The binder covers an exposed strand edge and the neighbouring, largely hydrophobic face of a helix on its target, a LysR family transcriptional regulator from the PVC group. The structures and binding effects described here may be plausible, but all are computed, not measured.

Target sequence: MLQMTTTLSEVKPKCKLWLTSQTRQSPFGDGKWRLLKAIDQTGSLKAATELLGISYRKAWGDLKNVQTLLGADLIEKHRGGKQGGTTCLTPLGKKWLDAYTNFRSDIDTAMTTAYDKHIKELNTN

Starting minibinder, 75 residues: QNLLSSSRLRQRMRINVGEGEAEMMVEVSIEGISRERFEAFAEDFAELLRAKGYPVTVYFEDEDDEDDDDDDDDQ

This is the structural model for those sequences.
């Protein structure tokens, strides 16, 4: 059940997080982070896309673009699958996943602290 | 810009965190607050990140000129 209503008591920050290059392209952000995490969990690009509810073709294109822009592979694909083969993270891919996860956590903690101090009191009481 | 019609105006900032090839960009937006309060929030947010050792540069924006769809994963 929810809600009483009141838009002001629900003012919340939206936070987008992404990596950038010298050219300010956004090769890697929250969406691709979730995709790598799902690949790491499932061992399969197909299963990861089913878990996330996105198209296989889009996910493959996104991964290809990220690896091209970074100049390095984050996943390894092995042919041999009837279900789209197997896919796992490279050691570099695991490092990027872990680093982004830790950074996202630090961002969220800082944002919550600042929100609690400066904005939450507008929404309360 | 038409900031005074702006009870729905989105306050936005961008933060560059880190240096070199692996810079992280953080975009934070909040609708329906004054610029003054948003800046106080942003200043403390940035300072908290600096206290964790992140090099931080803050850029305030009044209006977004384009939607950020680069990591849009709705489908």
């Amino acid at each position: 059940m929810l809600q009483m209503t009141t838009t002001l008591s629900e003012v919340k920050p939206k936070c987008k997080l992404w990596l950038t290059s010298q050219t300010r392209q956004s090769p890697f952000g929250d969406g691709k982070w979730r995709l790598l995490k799902a690949i790491d969990q499932t061992g399969s690009l197909k299963a990861a896309t089913e878990l996330l509810g996105i198209s296989y073709r889009k996910a493959w294109g996104d991964l290809k673009n990220v690896q091209t822009l970074l100049g390095a592979d984050l996943i390894e694909k092995h042919r041999g699958g009837k279900q789209g083969g197997t896919t796992c993270l490279t050691p570099l891919g695991k490092k990027w996943l872990d680093a982004y996860t830790n950074f996202r956590s630090d961002i969220d903690t800082a944002m919550t602290t600042a929100y609690d101090k400066h904005i939450k009191e507008l929404n309360t009481n | 810009q038409n900031l005074l019609s702006s009870s729905r105006l989105r306050q936005r900032m961008r933060i560059n965190v880190g240096e070199g090839e692996a810079e992280m960009m953080v975009e934070v937006s909040i609708e329906g607050i004054s610029r003054e309060r948003f800046e106080a929030f942003a200043e403390d947010f940035a300072e908290l990140l600096r206290a964790k050792g992140y090099p931080v540069t803050v850029y305030f924006e009044d209006e977004d000129d384009e939607d950020d769809d680069d990591d849009d994963d709705d489908q």

The binder's second strand pairs with the backbone of target K14, K16, W18 and T20, while its second helix lies along the target helix from D106 to L122. Each mutant is made from, and compared with, the template, meaning the best design so far. All mutations are in the binder.

## Positions 24 and 27

What do M24A and E27Q do to the pairing strand? They are predicted to be beneficial, and both enter the template. M24 reaches target L17, L19, Y100 and F103, whereas alanine keeps only F103. Q27 drops a charge but still pairs with target K16 and rests on W18. Binder E23 gains a hydrogen bond to target T20, and binder I33 meets target I119. A small residue at 24 may let the strands settle together, though neither mutation is tested alone.

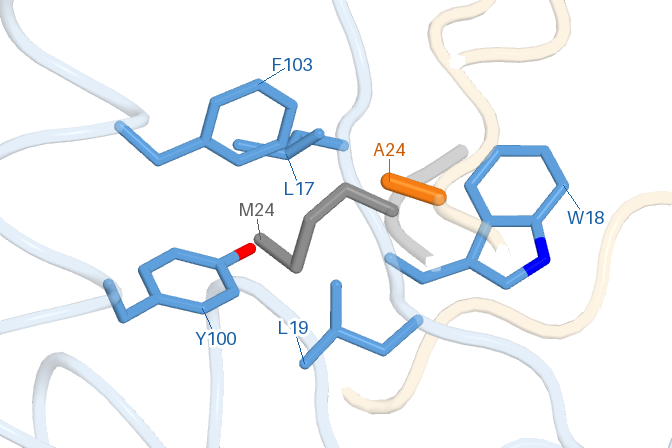
M24A beside target L17, L19, Y100 and F103, with the old side chain gray, the new one orange and target residues blue. Dashes in these pictures mark polar contacts in a single prediction; the description keeps to bonds found in a majority of the models.

## Positions 32, 45, 48 and 52

How do G32N, F45Y, L48N and K52M fare together? Predicted affinity is higher, and this mutant becomes the template. Y45 and N48 add hydrogen bonds to the backbone of target I107 and A110, respectively. M52 gives up lysine's salt bridge to target D106 but lies across D106, T109 and A110, while loop residue 32 stays peripheral. A closer fit between the helices may explain the gain.

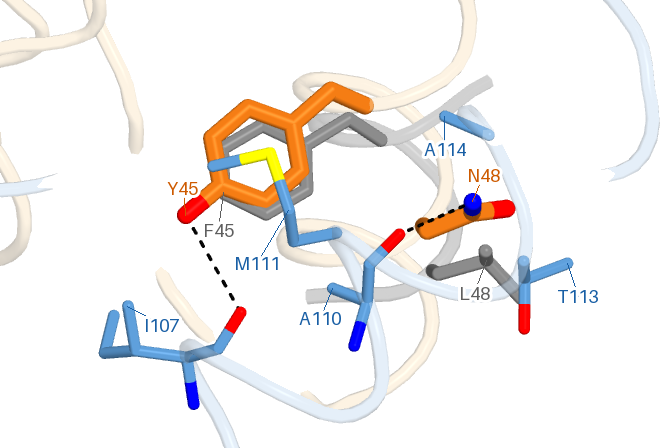
F45Y and L48N facing target I107, A110, M111 and T113.

## Positions 23 and 71

What follows from E23L with D71S? The pair is predicted to be neutral, so the template stays. Binder residue 23 holds target T20 through its backbone, which leucine supplies equally well. In the tail, S71 touches target W18 as the aspartate does.

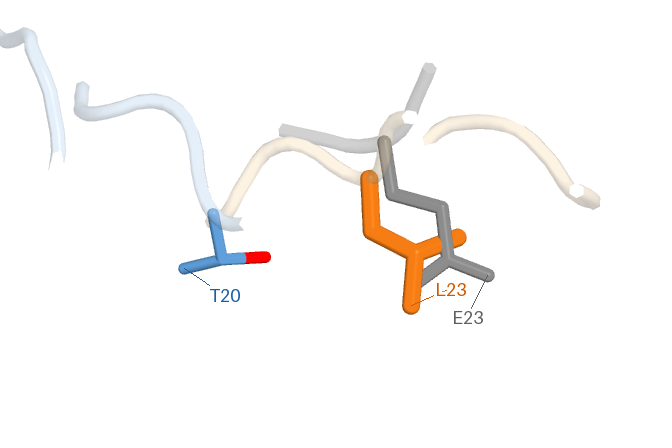
E23L next to target T20.

## Positions 41, 44, 45 and 75

What happens with F41I, D44E, Y45Q and Q75S? This mutant is predicted to bind more weakly and is set aside. I41 and Q45 keep their predecessors' partners, and residue 75 has no stable partner either way. E44 retains the salt bridge to target K117 but loses the hydrogen bond to H118, and binder R37 loses its bridge to target E121. Those losses, or poorer filling without the two aromatic rings, could be responsible.

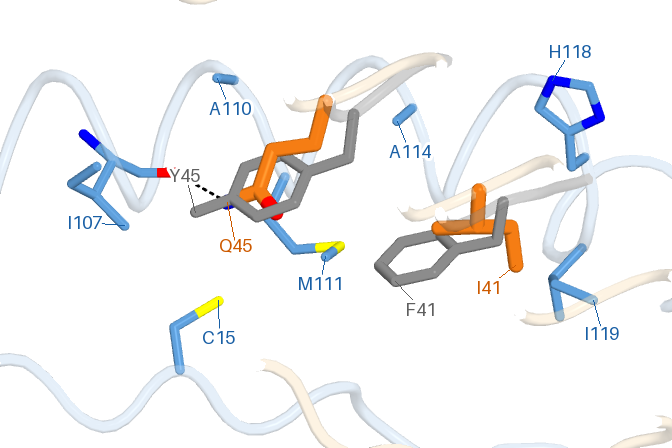
F41I and Y45Q among target I107, M111, A114, H118 and I119.

## Positions 72 and 75

Do D72L and Q75N in the tail alter the picture? Predicted affinity is about the same, and neither is kept. Residue 72 trades a salt bridge with target K32 for packing against target W18, while N75 only grazes target K58. The exchange may be even, or the acidic tail may be too mobile to matter much.

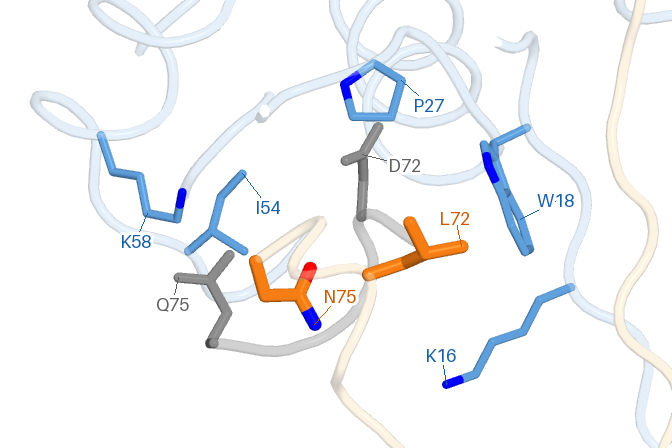
D72L and Q75N near target W18 and K58, with the old binder laid onto the new pose.

## Positions 24 and 48

What if A24M and N48L restore two starting residues? The reversal is predicted to be deleterious, so A24 and N48 remain. M24 regains target Y100, and L48 adds target A114 but cannot hydrogen-bond to the backbone of A110. Touching more residues need not mean fitting better: bulk at 24, the missing bond at 48, or both may be the cost.

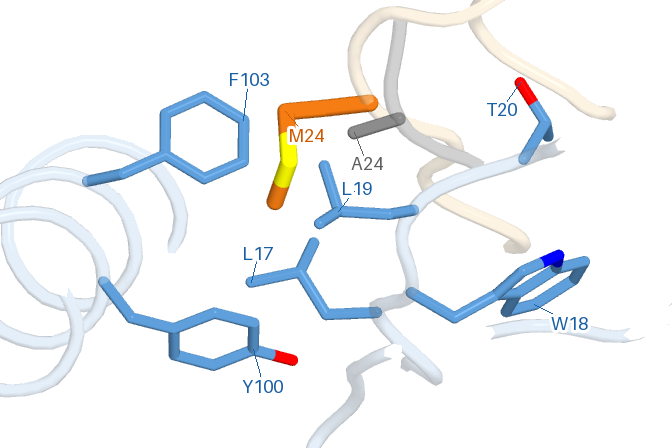
A24M beside target L19, Y100 and F103.

## Positions 17 and 40

How does the template respond to V17I and A40T? They are predicted to be neutral and are not adopted. I17, on the first strand, meets target F103 just as valine does. T40 makes fuller contact with target H118, but binder F41 and D44 lose packing against target H118 and K117, respectively, perhaps cancelling any gain.

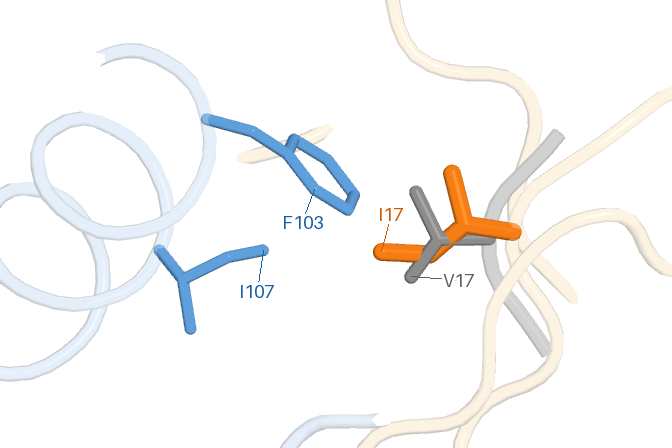
V17I near target F103 and I107.

## Positions 14, 41, 45 and 70

What comes of R14K, F41H, Y45E and D70S? Predicted affinity is lower, and the template stands. H41 keeps target A114 and I119 but loses M111, Y115 and H118. E45 retains only target M111, K14 lets go of target W18, and residue 70 remains free. Polar or charged groups probably suit this hydrophobic helix face poorly, since burying them means stripping away water.

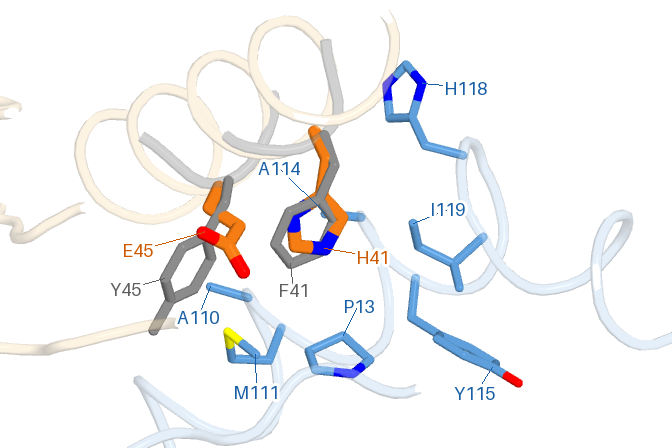
F41H and Y45E facing target A110, M111, A114, Y115 and I119.

## Positions 17 and 69

What does V17I do when paired with D69Q? Predicted affinity is essentially unchanged, as is the template. I17 again sits against target F103, and Q69 loses only a glancing touch on target W18. Position 17 appears to accept either branched side chain.

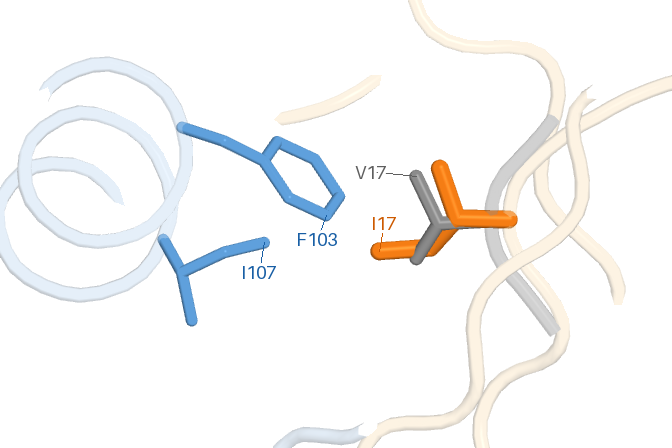
V17I alongside target F103 and I107.

## Positions 27, 30, 31 and 33

What is the effect of Q27H, I30M, E31Q and I33W? The set is predicted to be deleterious and is dropped. H27 and Q31 preserve the existing contacts. M30 leaves target K12 for V11 and Y115 while keeping P13, and W33 moves from target I119 to Y115 and H118. Binder R37 also loses its hydrogen bond to the backbone of target H118, suggesting that the new side chains crowd this end of the interface.

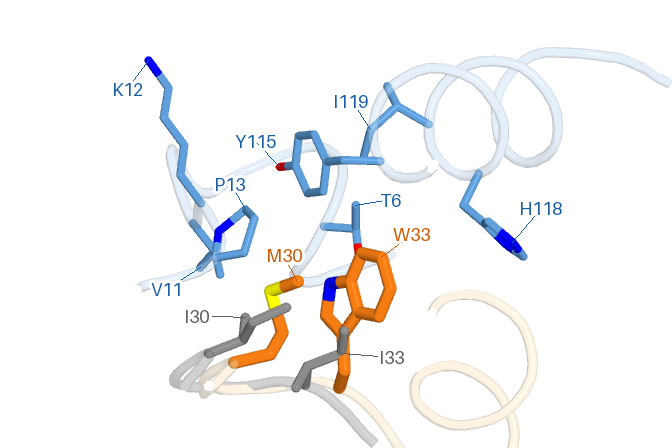
I30M and I33W among target V11, P13, Y115, H118 and I119.

## Positions 23, 24, 54 and 71

Where do E23R, A24R, Y54F and D71T lead? The mutant is predicted to bind more weakly and goes no further. R24 still touches target L19 and F103, placing a long, charged side chain against hydrophobic ones. R23 loses a hydrogen bond to target T20, F54 lacks the hydroxyl that bonds to target D106, and T71 leaves target W18. Any of these could contribute.

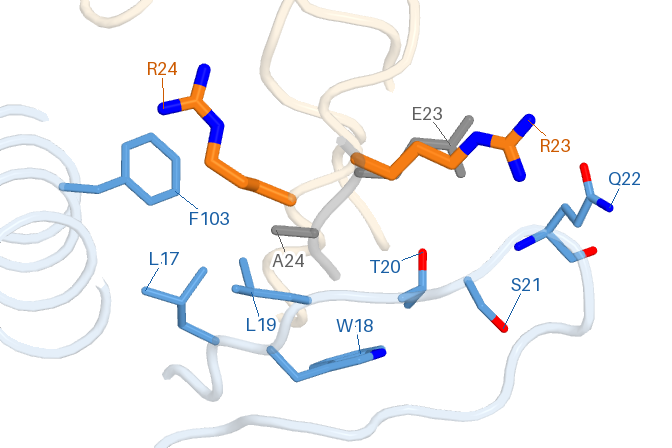
A24R and E23R near target L19, T20 and F103.

## Positions 24 and 30

How do A24V and I30L compare with the template? Their predicted affinity is lower, so both are discarded. V24 contacts target L17 and I107 instead of L19 and F103, and L30 shifts from target K12 and P13 to V11. Binder E23 now pairs with target W18 rather than T20, displacing binder M25. These modest substitutions apparently make the strand slip along its partner.

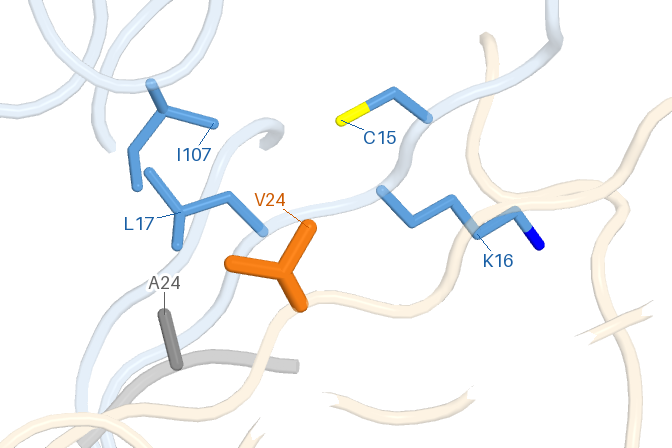
A24V by target L17 and I107, with the old binder laid onto the new pose.

## Positions 27 and 29

What about Q27F with S29D? The pair is predicted to be deleterious and is not retained. Backbone hydrogen bonds to target K16 and K14 both disappear, along with residue 27's packing against target W18. Aspartate is a poor strand former and may help this end peel away, although the phenylalanine could share the blame.

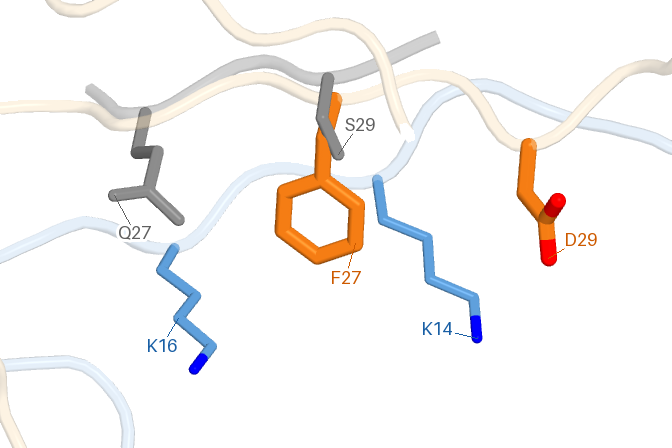
Q27F and S29D opposite target K14 and K16, with the old binder laid onto the new pose.

## Positions 23 and 45

What do E23Q and Y45M bring? This mutant is predicted to bind more tightly and becomes the template. Q23 keeps the bonds to target T20. M45 gives up the hydrogen bond to target I107 but stays against A110 and M111, and binder V28 gains target C15. Flexible methionine may fit more easily between the helices, but the contacts do not clearly explain the gain or assign it to either mutation.

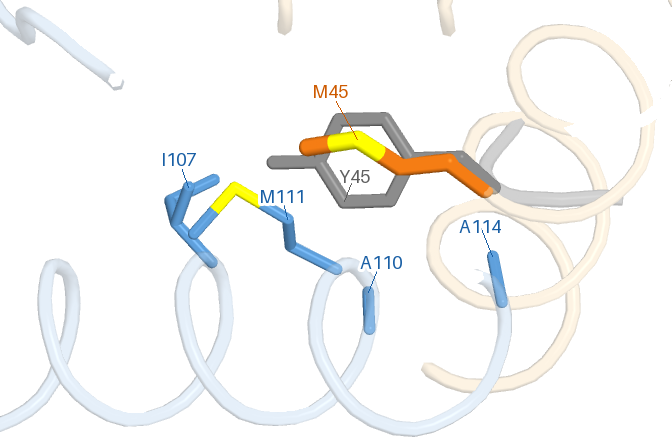
Y45M facing target I107, A110, M111 and A114.

## Positions 25 and 41

How do M25N and F41V affect this template? Predicted affinity is lower, and neither is carried forward. N25 keeps its pairing with target W18 and adds a hydrogen bond to T20. V41 touches target A114 and H118 but no longer reaches M111, Y115 or I119, so it probably leaves a hydrophobic pocket underfilled.

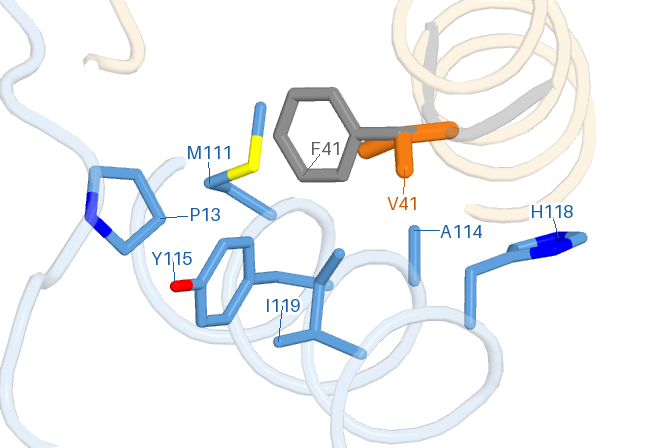
F41V among target M111, A114, Y115, H118 and I119.

## Positions 25, 27, 41 and 68

What results from M25H, Q27K, F41L and D68E? The mutant is predicted to bind far more weakly and is rejected. H25 and K27 maintain strand pairing, and E68 loses only a faint contact. L41 misses target M111, while binder A24, V28 and I30 lose target L19, C15 and K12, respectively. Looser packing, perhaps with repulsion between K27 and target K16, may contribute, though the contacts hardly account for so large a drop.

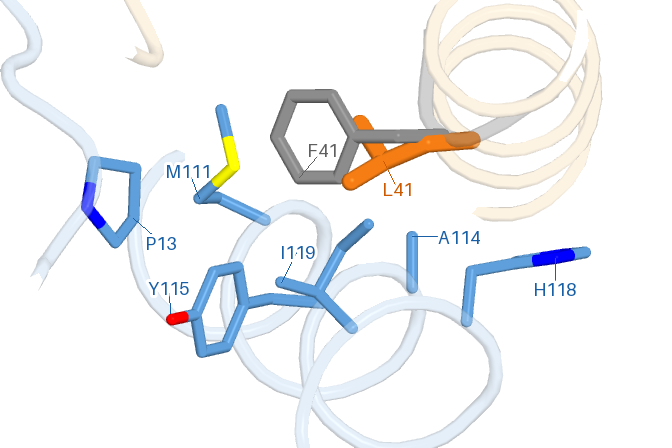
F41L among target M111, A114, Y115, H118 and I119.

## What this target wants

The best design overall carries E23Q, M24A, E27Q, G32N, F45M, L48N and K52M. Its predicted affinity is far higher than that of the start, and its interface is modelled with confidence.

Final sequence: QNLLSSSRLRQRMRINVGEGEAQAMVQVSIENISRERFEAFAEDMAENLRAMGYPVTVYFEDEDDEDDDDDDDDQ

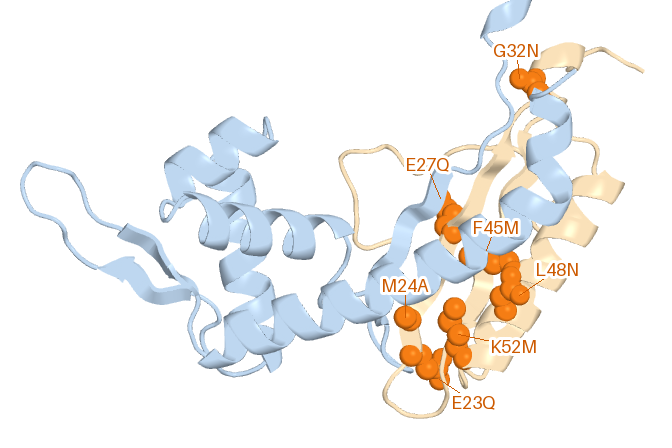
The whole final complex, with the target pale blue, the binder pale orange and side chains that differ from the start as orange spheres.

The predictions favor a strand whose positions 23, 25, 27 and 29 pair with target T20, W18, K16 and K14. Position 23 accepts glutamate, leucine or glutamine, while position 24 does best with a small alanine facing target L19 and F103. Isoleucines at 30 and 33 suit the end of the site near target P13 and I119.

On the binder helix, they favor phenylalanine at 41 against target M111, A114, Y115 and I119, and a largely hydrophobic residue at 45, with methionine in the best design. Binder N48 hydrogen-bonds to the target backbone, and binder M52 adds packing. Around this core, binder R37, D44 and Y54 supply polar partners for target E121, K117 and D106. The tail seems to matter little.

The predictions disfavor designs with larger residues at 24, replacements for F41, glutamine or glutamate at 45, tryptophan at 33, or changes that shift or unzip the strand. Because every mutant combines mutations, each single-position preference remains an inference.